# Mutating a minibinder against a DUF7832 domain-containing protein

The target is a DUF7832 domain-containing protein from Sanguibacter.

Target sequence: MKFDDATWHSEGTFPADLPPEAGATHIGIFLTWLIRSQHLTDQLFATAEDDIFAVQAGTMSGAEFLLTWFDGQLTDTPLSRTGADFTMAYYEGAGGDVTFIADYADAFSDDPDIDTLYRVPDTQESYEKVAAVISYRFEQWQHAGRPPFLS

Starting binder: SDEKLKLVREKFDEFKKELKKIFDEADDDTDEDELRKKISKQLRKYPDSLPPGDRLAFVDLAVKEIKKKLKERAQ

The two are predicted to dock like this:
């Protein structure tokens, strides 16, 4: 299952003054949460250990990791079963109205310096604005019995 | 592609109509936090109706329009 791809965003209404890598920022923020919450496979951890530690330490962004290791694509392949099921229910979220993309928009809707969501900076500060709601949705999902989507 | 842009624009035009209704029903005494909750609830109905790659583009257009409407109301 392919949930998202940075190249899907660098077309169409994407701001002409931004590099294509800006299409990876929202994906990378979610991936940072997955990495820090230990929802990767053991095989990926063994292969990419130094860069996983760098993401955990905040010295490498999740978007940089996504571009380096996953060719800008968020898929279920490198995710644990729990990580993949949560990403399906919350990131993909087909059939529900509680989704990562909606929560991401809410997190930055009040920021006067963000005239497009593609300008959200790829920083630890941006991650911190979203991380608590992702964790809250994970607990909501678990307490609901791990449904295929959230409402 | 042009077909993706058309669908995003169609859903955005639908959202704009509903956003206008929300603001038309609000009065000078409507709490801004309550208004934002209604707007967020309405916005959340749309991403599921879009292909995965178009959801952020739609939400981006919606946030721009929400900011515009809130600024106009505050004047």
């Amino acid at each position: 299952m392919k949930f998202d791809d940075a190249t899907w965003h660098s077309e169409g209404t994407f701001p002409a003054d931004l590099p294509p890598e800006a299409g990876a920022t929202h994906i990378g923020i979610f991936l940072t949460w997955l990495i820090r919450s230990q929802h990767l496979t053991d095989q990926l951890f063994a292969t990419a250990e130094d860069d996983i530690f760098a993401v955990q330490a905040g010295t490498m962004s999740g978007a940089e990791f996504l571009l380096t290791w996953f060719d800008g694509q968020l898929t279920d392949t490198p995710l644990s079963r729990t990580g993949a099921d949560f990403t399906m229910a919350y990131y993909e979220g087909a059939g529900g109205d509680v989704t990562f993309i909606a929560d991401y928009a809410d997190a930055f809707s009040d920021d006067p310096d963000i005239d497009t969501l593609y300008r959200v900076p790829d920083t630890q500060e941006s991650y911190e604005k979203v991380a608590a709601v992702i964790s809250y949705r994970f607990e909501q999902w678990q307490h609901a019995g791990r449904p295929p989507f959230l409402s | 592609s042009d077909e993706k842009l058309k669908l995003v624009r169609e859903k955005f035009d639908e959202f704009k109509k509903e956003l206008k209704k929300i603001f038309d029903e609000a009065d000078d005494d409507t709490d801004e936090d309550e208004l934002r909750k209604k707007i967020s609830k309405q916005l959340r109905k749309y991403p599921d109706s879009l292909p995965p790659g178009d959801r952020l583009a739609f939400v981006d257009l919606a946030v721009k329009e929400i900011k515009k409407k809130l600024k106009e109301r505050a004047q």

All structures and outcomes here are computed predictions, and none comes from an experiment.

## Design 1: S40A

S40A is predicted to make the binder tighter than the starting sequence. On binder helix 2, Ser40 hydrogen-bonds to target Asp106, whereas Ala40 rests against target Asp97. Losing the hydroxyl may free the helix to settle differently. This design becomes the parent sequence.

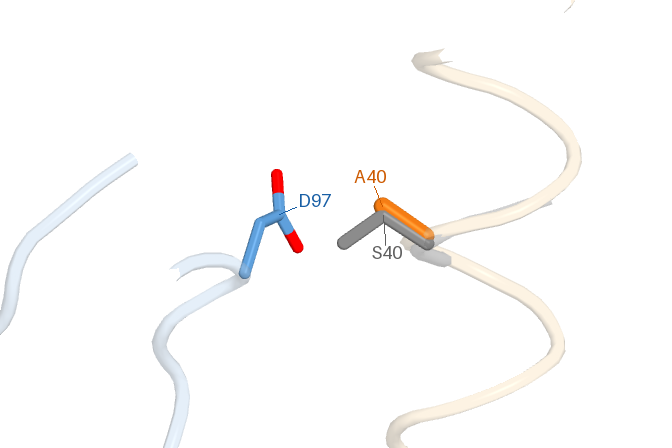
S40A near target Asp97, with the old binder laid onto the new pose; close-ups show the old side chain in gray, the new in orange and target residues in blue. The close-ups each come from a single predicted structure, whose polar contacts are dashed; the text follows the consensus of the predictions, so the two can differ.

## Design 2: K41W and K64M

Against the parent sequence, K41W with K64M is modelled as far weaker. Binder Lys41 only grazes target Asp97, while Lys64, on helix 3, touches target Ser109 and hydrogen-bonds to the Ile114 backbone. A methionine side chain cannot donate such a bond, but the mutant cannot be placed reliably, so the cause stays open. Both mutations are dropped.

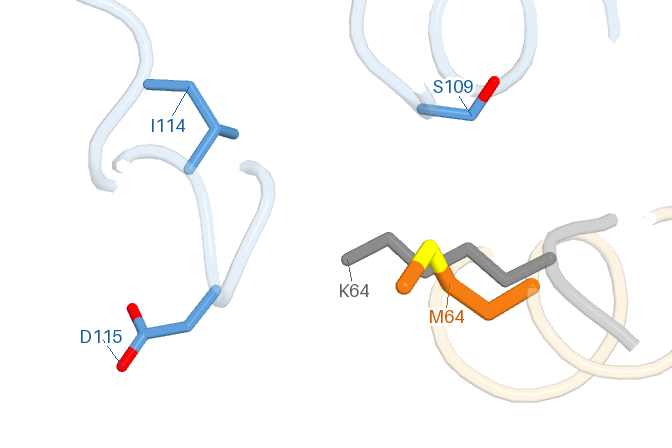
K64M beside target Ser109, Ile114 and Asp115.

## Design 3: R55Q

R55Q leaves a weaker predicted binder and is discarded. Neither arginine nor glutamine keeps a lasting target contact from this helix 3 position. Binder Arg44 changes backbone partners and loses its salt bridge to target Asp97, but no contact at position 55 explains the result.

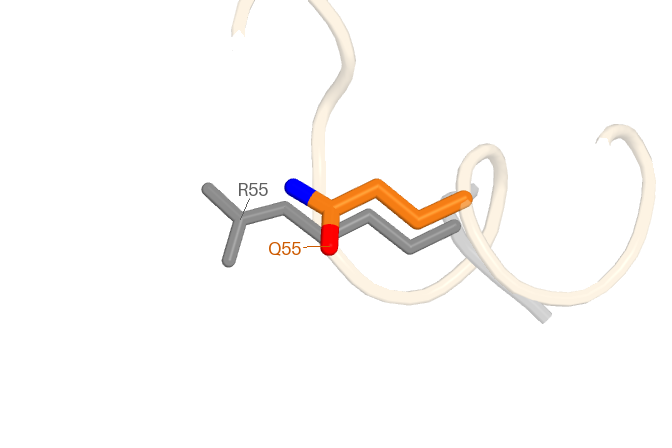
R55Q, with no target residue near enough to draw.

## Design 4: D60K and V63R

Once D60K and V63R are introduced, the computed interaction weakens sharply. In the parent sequence, helix 3 sets Asp60 against target Leu117 and Val63 against target Ala105 and Asp106. The mutant's placement is uncertain. Long, positive side chains may fit this partly nonpolar surface poorly despite the acids nearby. Neither is kept.

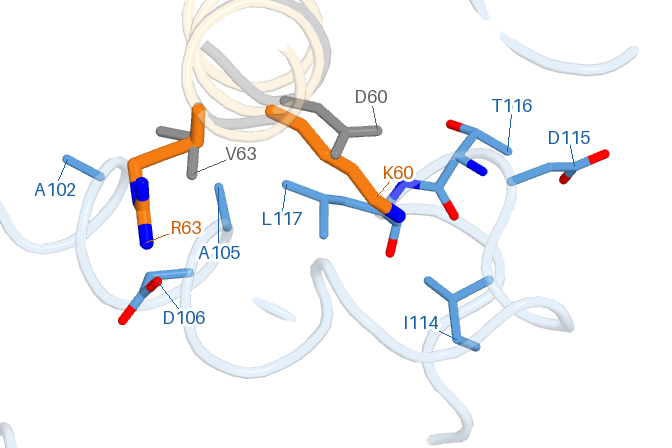
D60K and V63R laid onto the earlier pose, near target Ala105, Asp106 and Leu117.

## Design 5: L5F and K67R

L5F with K67R is expected to loosen binding. On binder helix 1, Phe5 leans on target Thr13, which Leu5 only brushes. On helix 3, Arg67 retains the lysine's salt bridges to target Asp106 and Asp110 and its hydrogen bond to Ser109. These contacts do not explain the decline, though a bond lost between the binder's Gly53 backbone and target Tyr118 might contribute. The parent sequence stands.

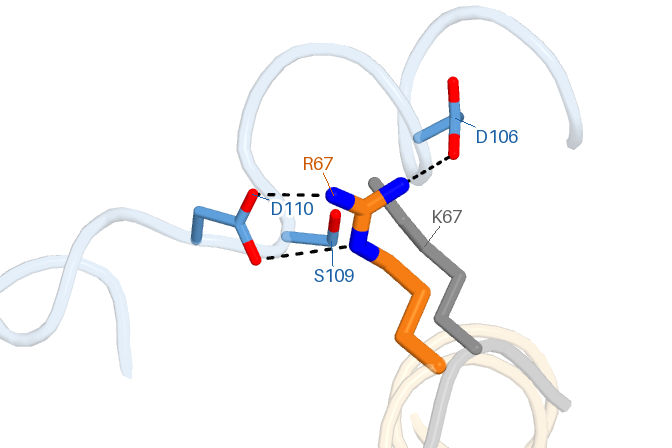
K67R with target Asp106, Ser109 and Asp110.

## Design 6: S1A and R44N

Compared with the parent sequence, S1A with R44N is predicted to be much weaker. The binder's terminal Ser1 hardly reaches target Thr13, but Arg44, on helix 2, bonds to the target's Gly95 backbone and pairs with Asp97. No dependable pose emerges for the mutant. Asparagine's shorter reach and missing charge are plausible causes, though S1A cannot be excluded. Both are dropped.

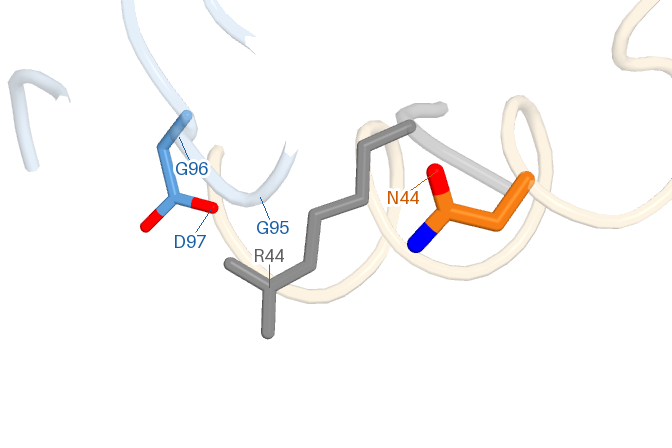
R44N laid onto the earlier pose, beside target Gly95, Gly96 and Asp97.

## Design 7: A57L and D60F

A57L and D60F, both on helix 3, leave a far stronger binder in the model. Where Asp60 touches only target Leu117, Phe60 also spreads across Ala105, Ser109, Ile114, Asp115 and Thr116. Binder Leu57 settles on target Thr13, which alanine scarcely reaches. An aromatic ring probably buries more surface than the carboxylate while removing negative charge near an acidic target, though Leu57 may share the credit. Both enter the parent sequence.

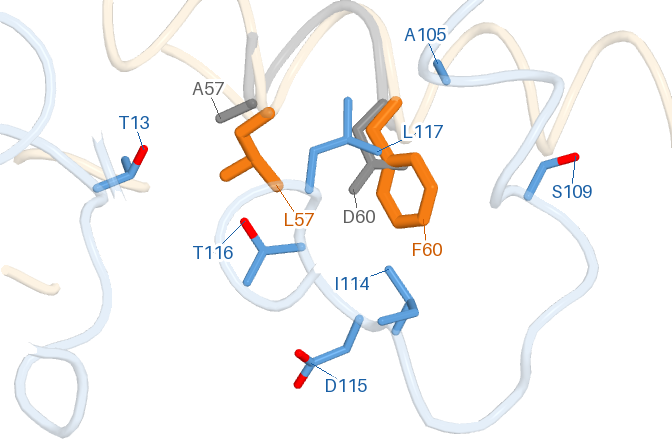
A57L and D60F with target Thr13, Ala105, Ser109 and Ile114 through Leu117.

## Design 8: E65S

With E65S in place, the predicted interaction weakens. Neither side chain at this helix 3 position engages the target consistently, so direct contacts offer no explanation. Serine favors helices less than glutamate and may destabilize this one. The binder keeps Glu65.

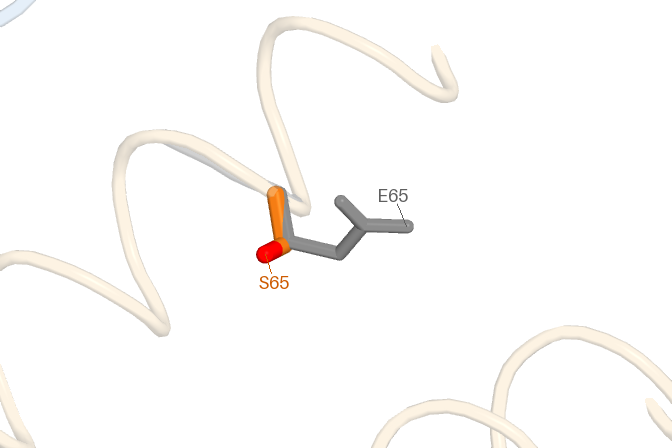
E65S, with no target residue within drawing distance.

## Design 9: V63Y and K64R

V63Y with K64R is expected to make a far looser binder. Tyr63 adds target Ala102 to valine's partners, Ala105 and Asp106, while binder Arg64 touches target Ser109 as lysine does. Elsewhere, binder Leu57 leaves target Thr13, binder Val59 leaves target Ala102, and binder Glu32 approaches the like-charged target Asp106. The bulky ring may be displacing its neighbors. Neither mutation is retained.

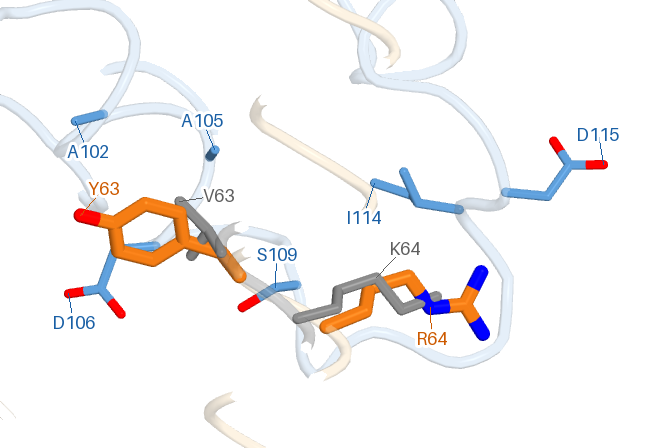
V63Y and K64R near target Ala102, Ala105, Asp106 and Ser109.

## Design 10: P47M

Relative to the parent sequence, P47M gives stronger computed binding. Pro47, on binder helix 2, has no persistent partner, whereas Met47 reaches target Ile101. The flexible, nonpolar side chain probably helps bury that isoleucine, and removing proline may relax the helix. Binder Arg44 also trades its salt bridge with target Asp97 for bonds to the Glu92 and Gly93 backbone. P47M joins the parent sequence.

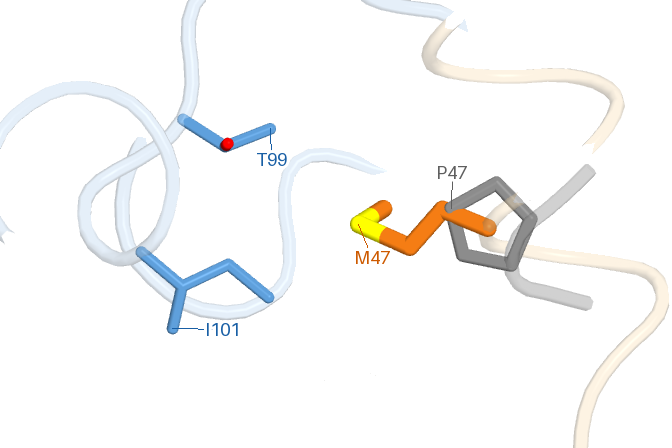
P47M beside target Thr99 and Ile101.

## Design 11: K4Q

K4Q leaves predicted binding about equally good. On binder helix 1, Gln4 still touches target Gly12 but lacks lysine's hydrogen bond to the Glu11 backbone. That bond may matter little, or be offset by a new backbone bond between binder Gly53 and target Thr13. Lys4 stays.

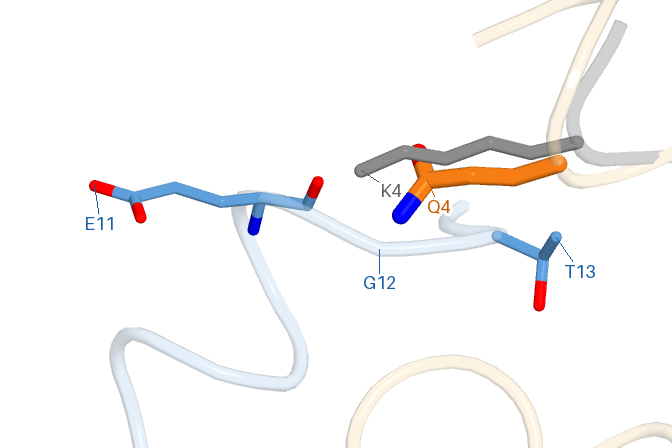
K4Q beside target Glu11, Gly12 and Thr13.

## Design 12: R44Y and L56K

Once R44Y and L56K are introduced, the modelled interaction weakens, and the binder sits differently. Tyr44 gives up arginine's backbone bonds to target Glu92, Gly93 and Gly96, instead meeting His9, Ile101 and Tyr118 and hydrogen-bonding to His26. Binder Lys56 leaves leucine's pocket of target His26, Ile101, Leu117 and Tyr118 to pair with Asp106, near the positive Arg137. That largely hydrophobic pocket probably disfavors a charge. Both mutations are dropped.

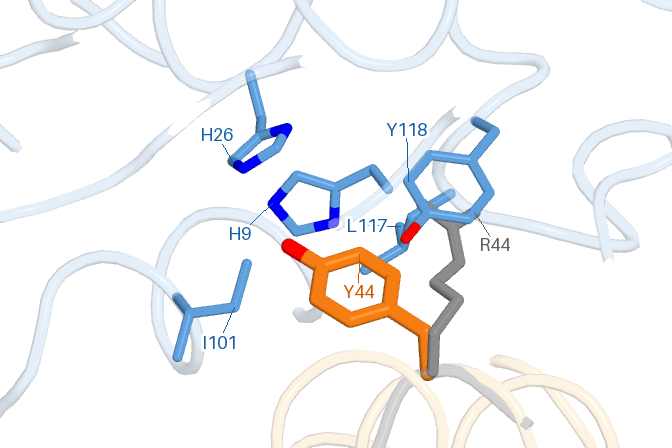
R44Y near target His9, His26, Ile101 and Tyr118, with the old binder laid onto the new pose.

## Design 13: K41Y and F60N

K41Y with F60N is predicted to loosen binding. Binder Tyr41 loses lysine's faint contact with target Asp97, and binder Asn60 holds only target Leu117 out of the broad patch under phenylalanine. The lost ring is the likelier cause, although it is not tested alone. The parent sequence is unchanged.

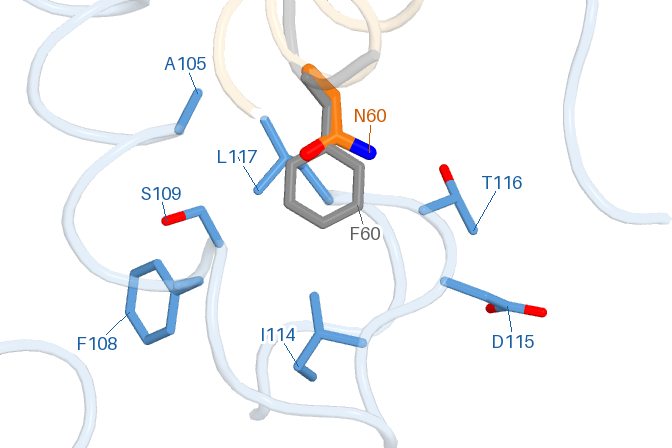
F60N with target Ala105, Phe108, Ser109 and Ile114 through Leu117.

## Design 14: V59T

V59T and the parent sequence are roughly equivalent in computed binding. On binder helix 3, threonine lies against target Ile101 and Ala102 just as valine does. Their similar branched shape seems to matter more than the added hydroxyl. Val59 is retained.

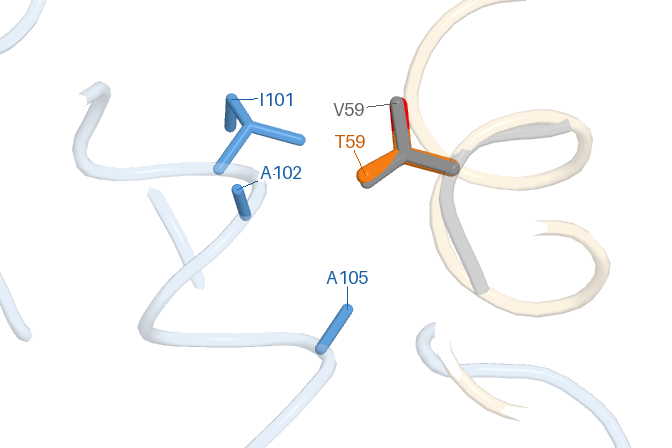
V59T near target Ile101, Ala102 and Ala105.

## Design 15: R44H and L56Y

R44H with L56Y leaves a binder of similar predicted strength. His44 exchanges arginine's backbone bonds for contact with target Asp97 and a hydrogen bond to Thr99. Binder Tyr56 keeps leucine's partners and adds target His9 and Tyr104. The pocket appears to accept a ring, though a gain at one position could mask a loss at the other. Neither is carried forward.

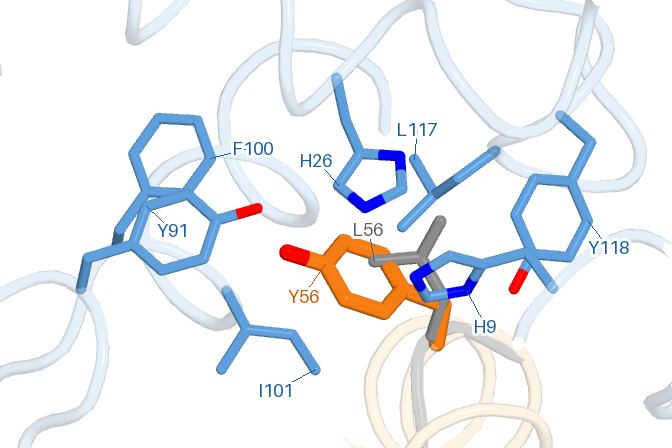
L56Y among target His9, His26, Ile101, Leu117 and Tyr118.

## Design 16: V59F

With V59F introduced, the predicted interaction weakens. Binder Phe59 touches target Ile101 and Ala102, gaining no partner over valine. Meanwhile binder Arg44 loses its backbone bonds to target Glu92, Gly93 and Gly96 and returns to Asp97, suggesting that the extra bulk disturbs the neighboring fit. Val59 stays.

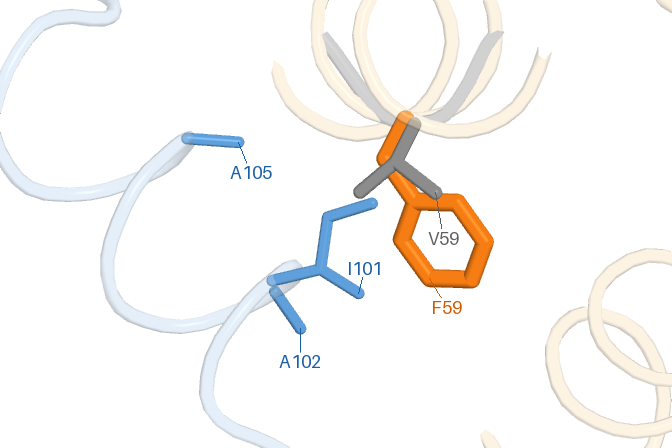
V59F near target Ile101, Ala102 and Ala105.

## What the predictions favor

The best is design 10, which carries S40A, P47M, A57L and D60F. It is predicted to bind far more strongly than the start, with a confidently modelled interface.

Final binder: SDEKLKLVREKFDEFKKELKKIFDEADDDTDEDELRKKIAKQLRKYMDSLPPGDRLLFVFLAVKEIKKKLKERAQ

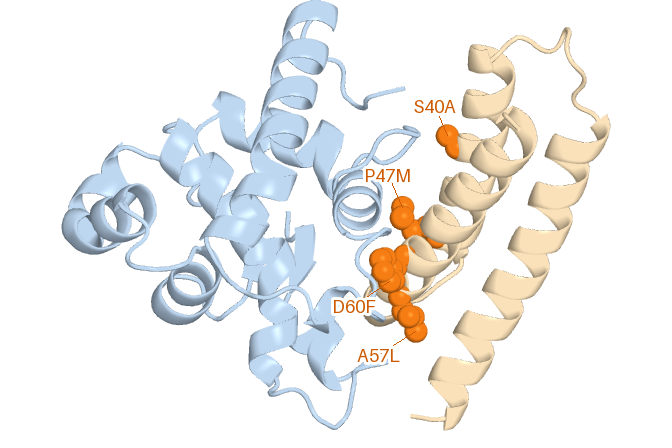
The final complex, with the target pale blue, the binder pale orange and side chains that differ from the start as orange spheres.

The predictions favor a nonpolar center on binder helix 3. Phe60 covers the target from Ala105 and Ser109 to the Ile114–Leu117 stretch, and Leu57 meets target Thr13. Leucine, or possibly tyrosine, at 56 fills the pocket at target His26, Ile101, Leu117 and Tyr118. Compact side chains suit binder positions 59 and 63, while helix 2 benefits from alanine at 40 and a methionine at 47 reaching target Ile101.

Polar contacts border this center: binder Arg44 bonds to the target backbone at Glu92, Gly93 and Gly96, and binder Lys67 pairs with target Asp106 and Asp110.

In the binder, the predictions disfavor phenylalanine at 59, glutamine at 55 and serine at 65, even though the last two positions lack stable target contacts. Paired mutations also suggest, less conclusively, avoiding charge at 56, polar or charged residues at 60, bulk at 63 and asparagine at 44.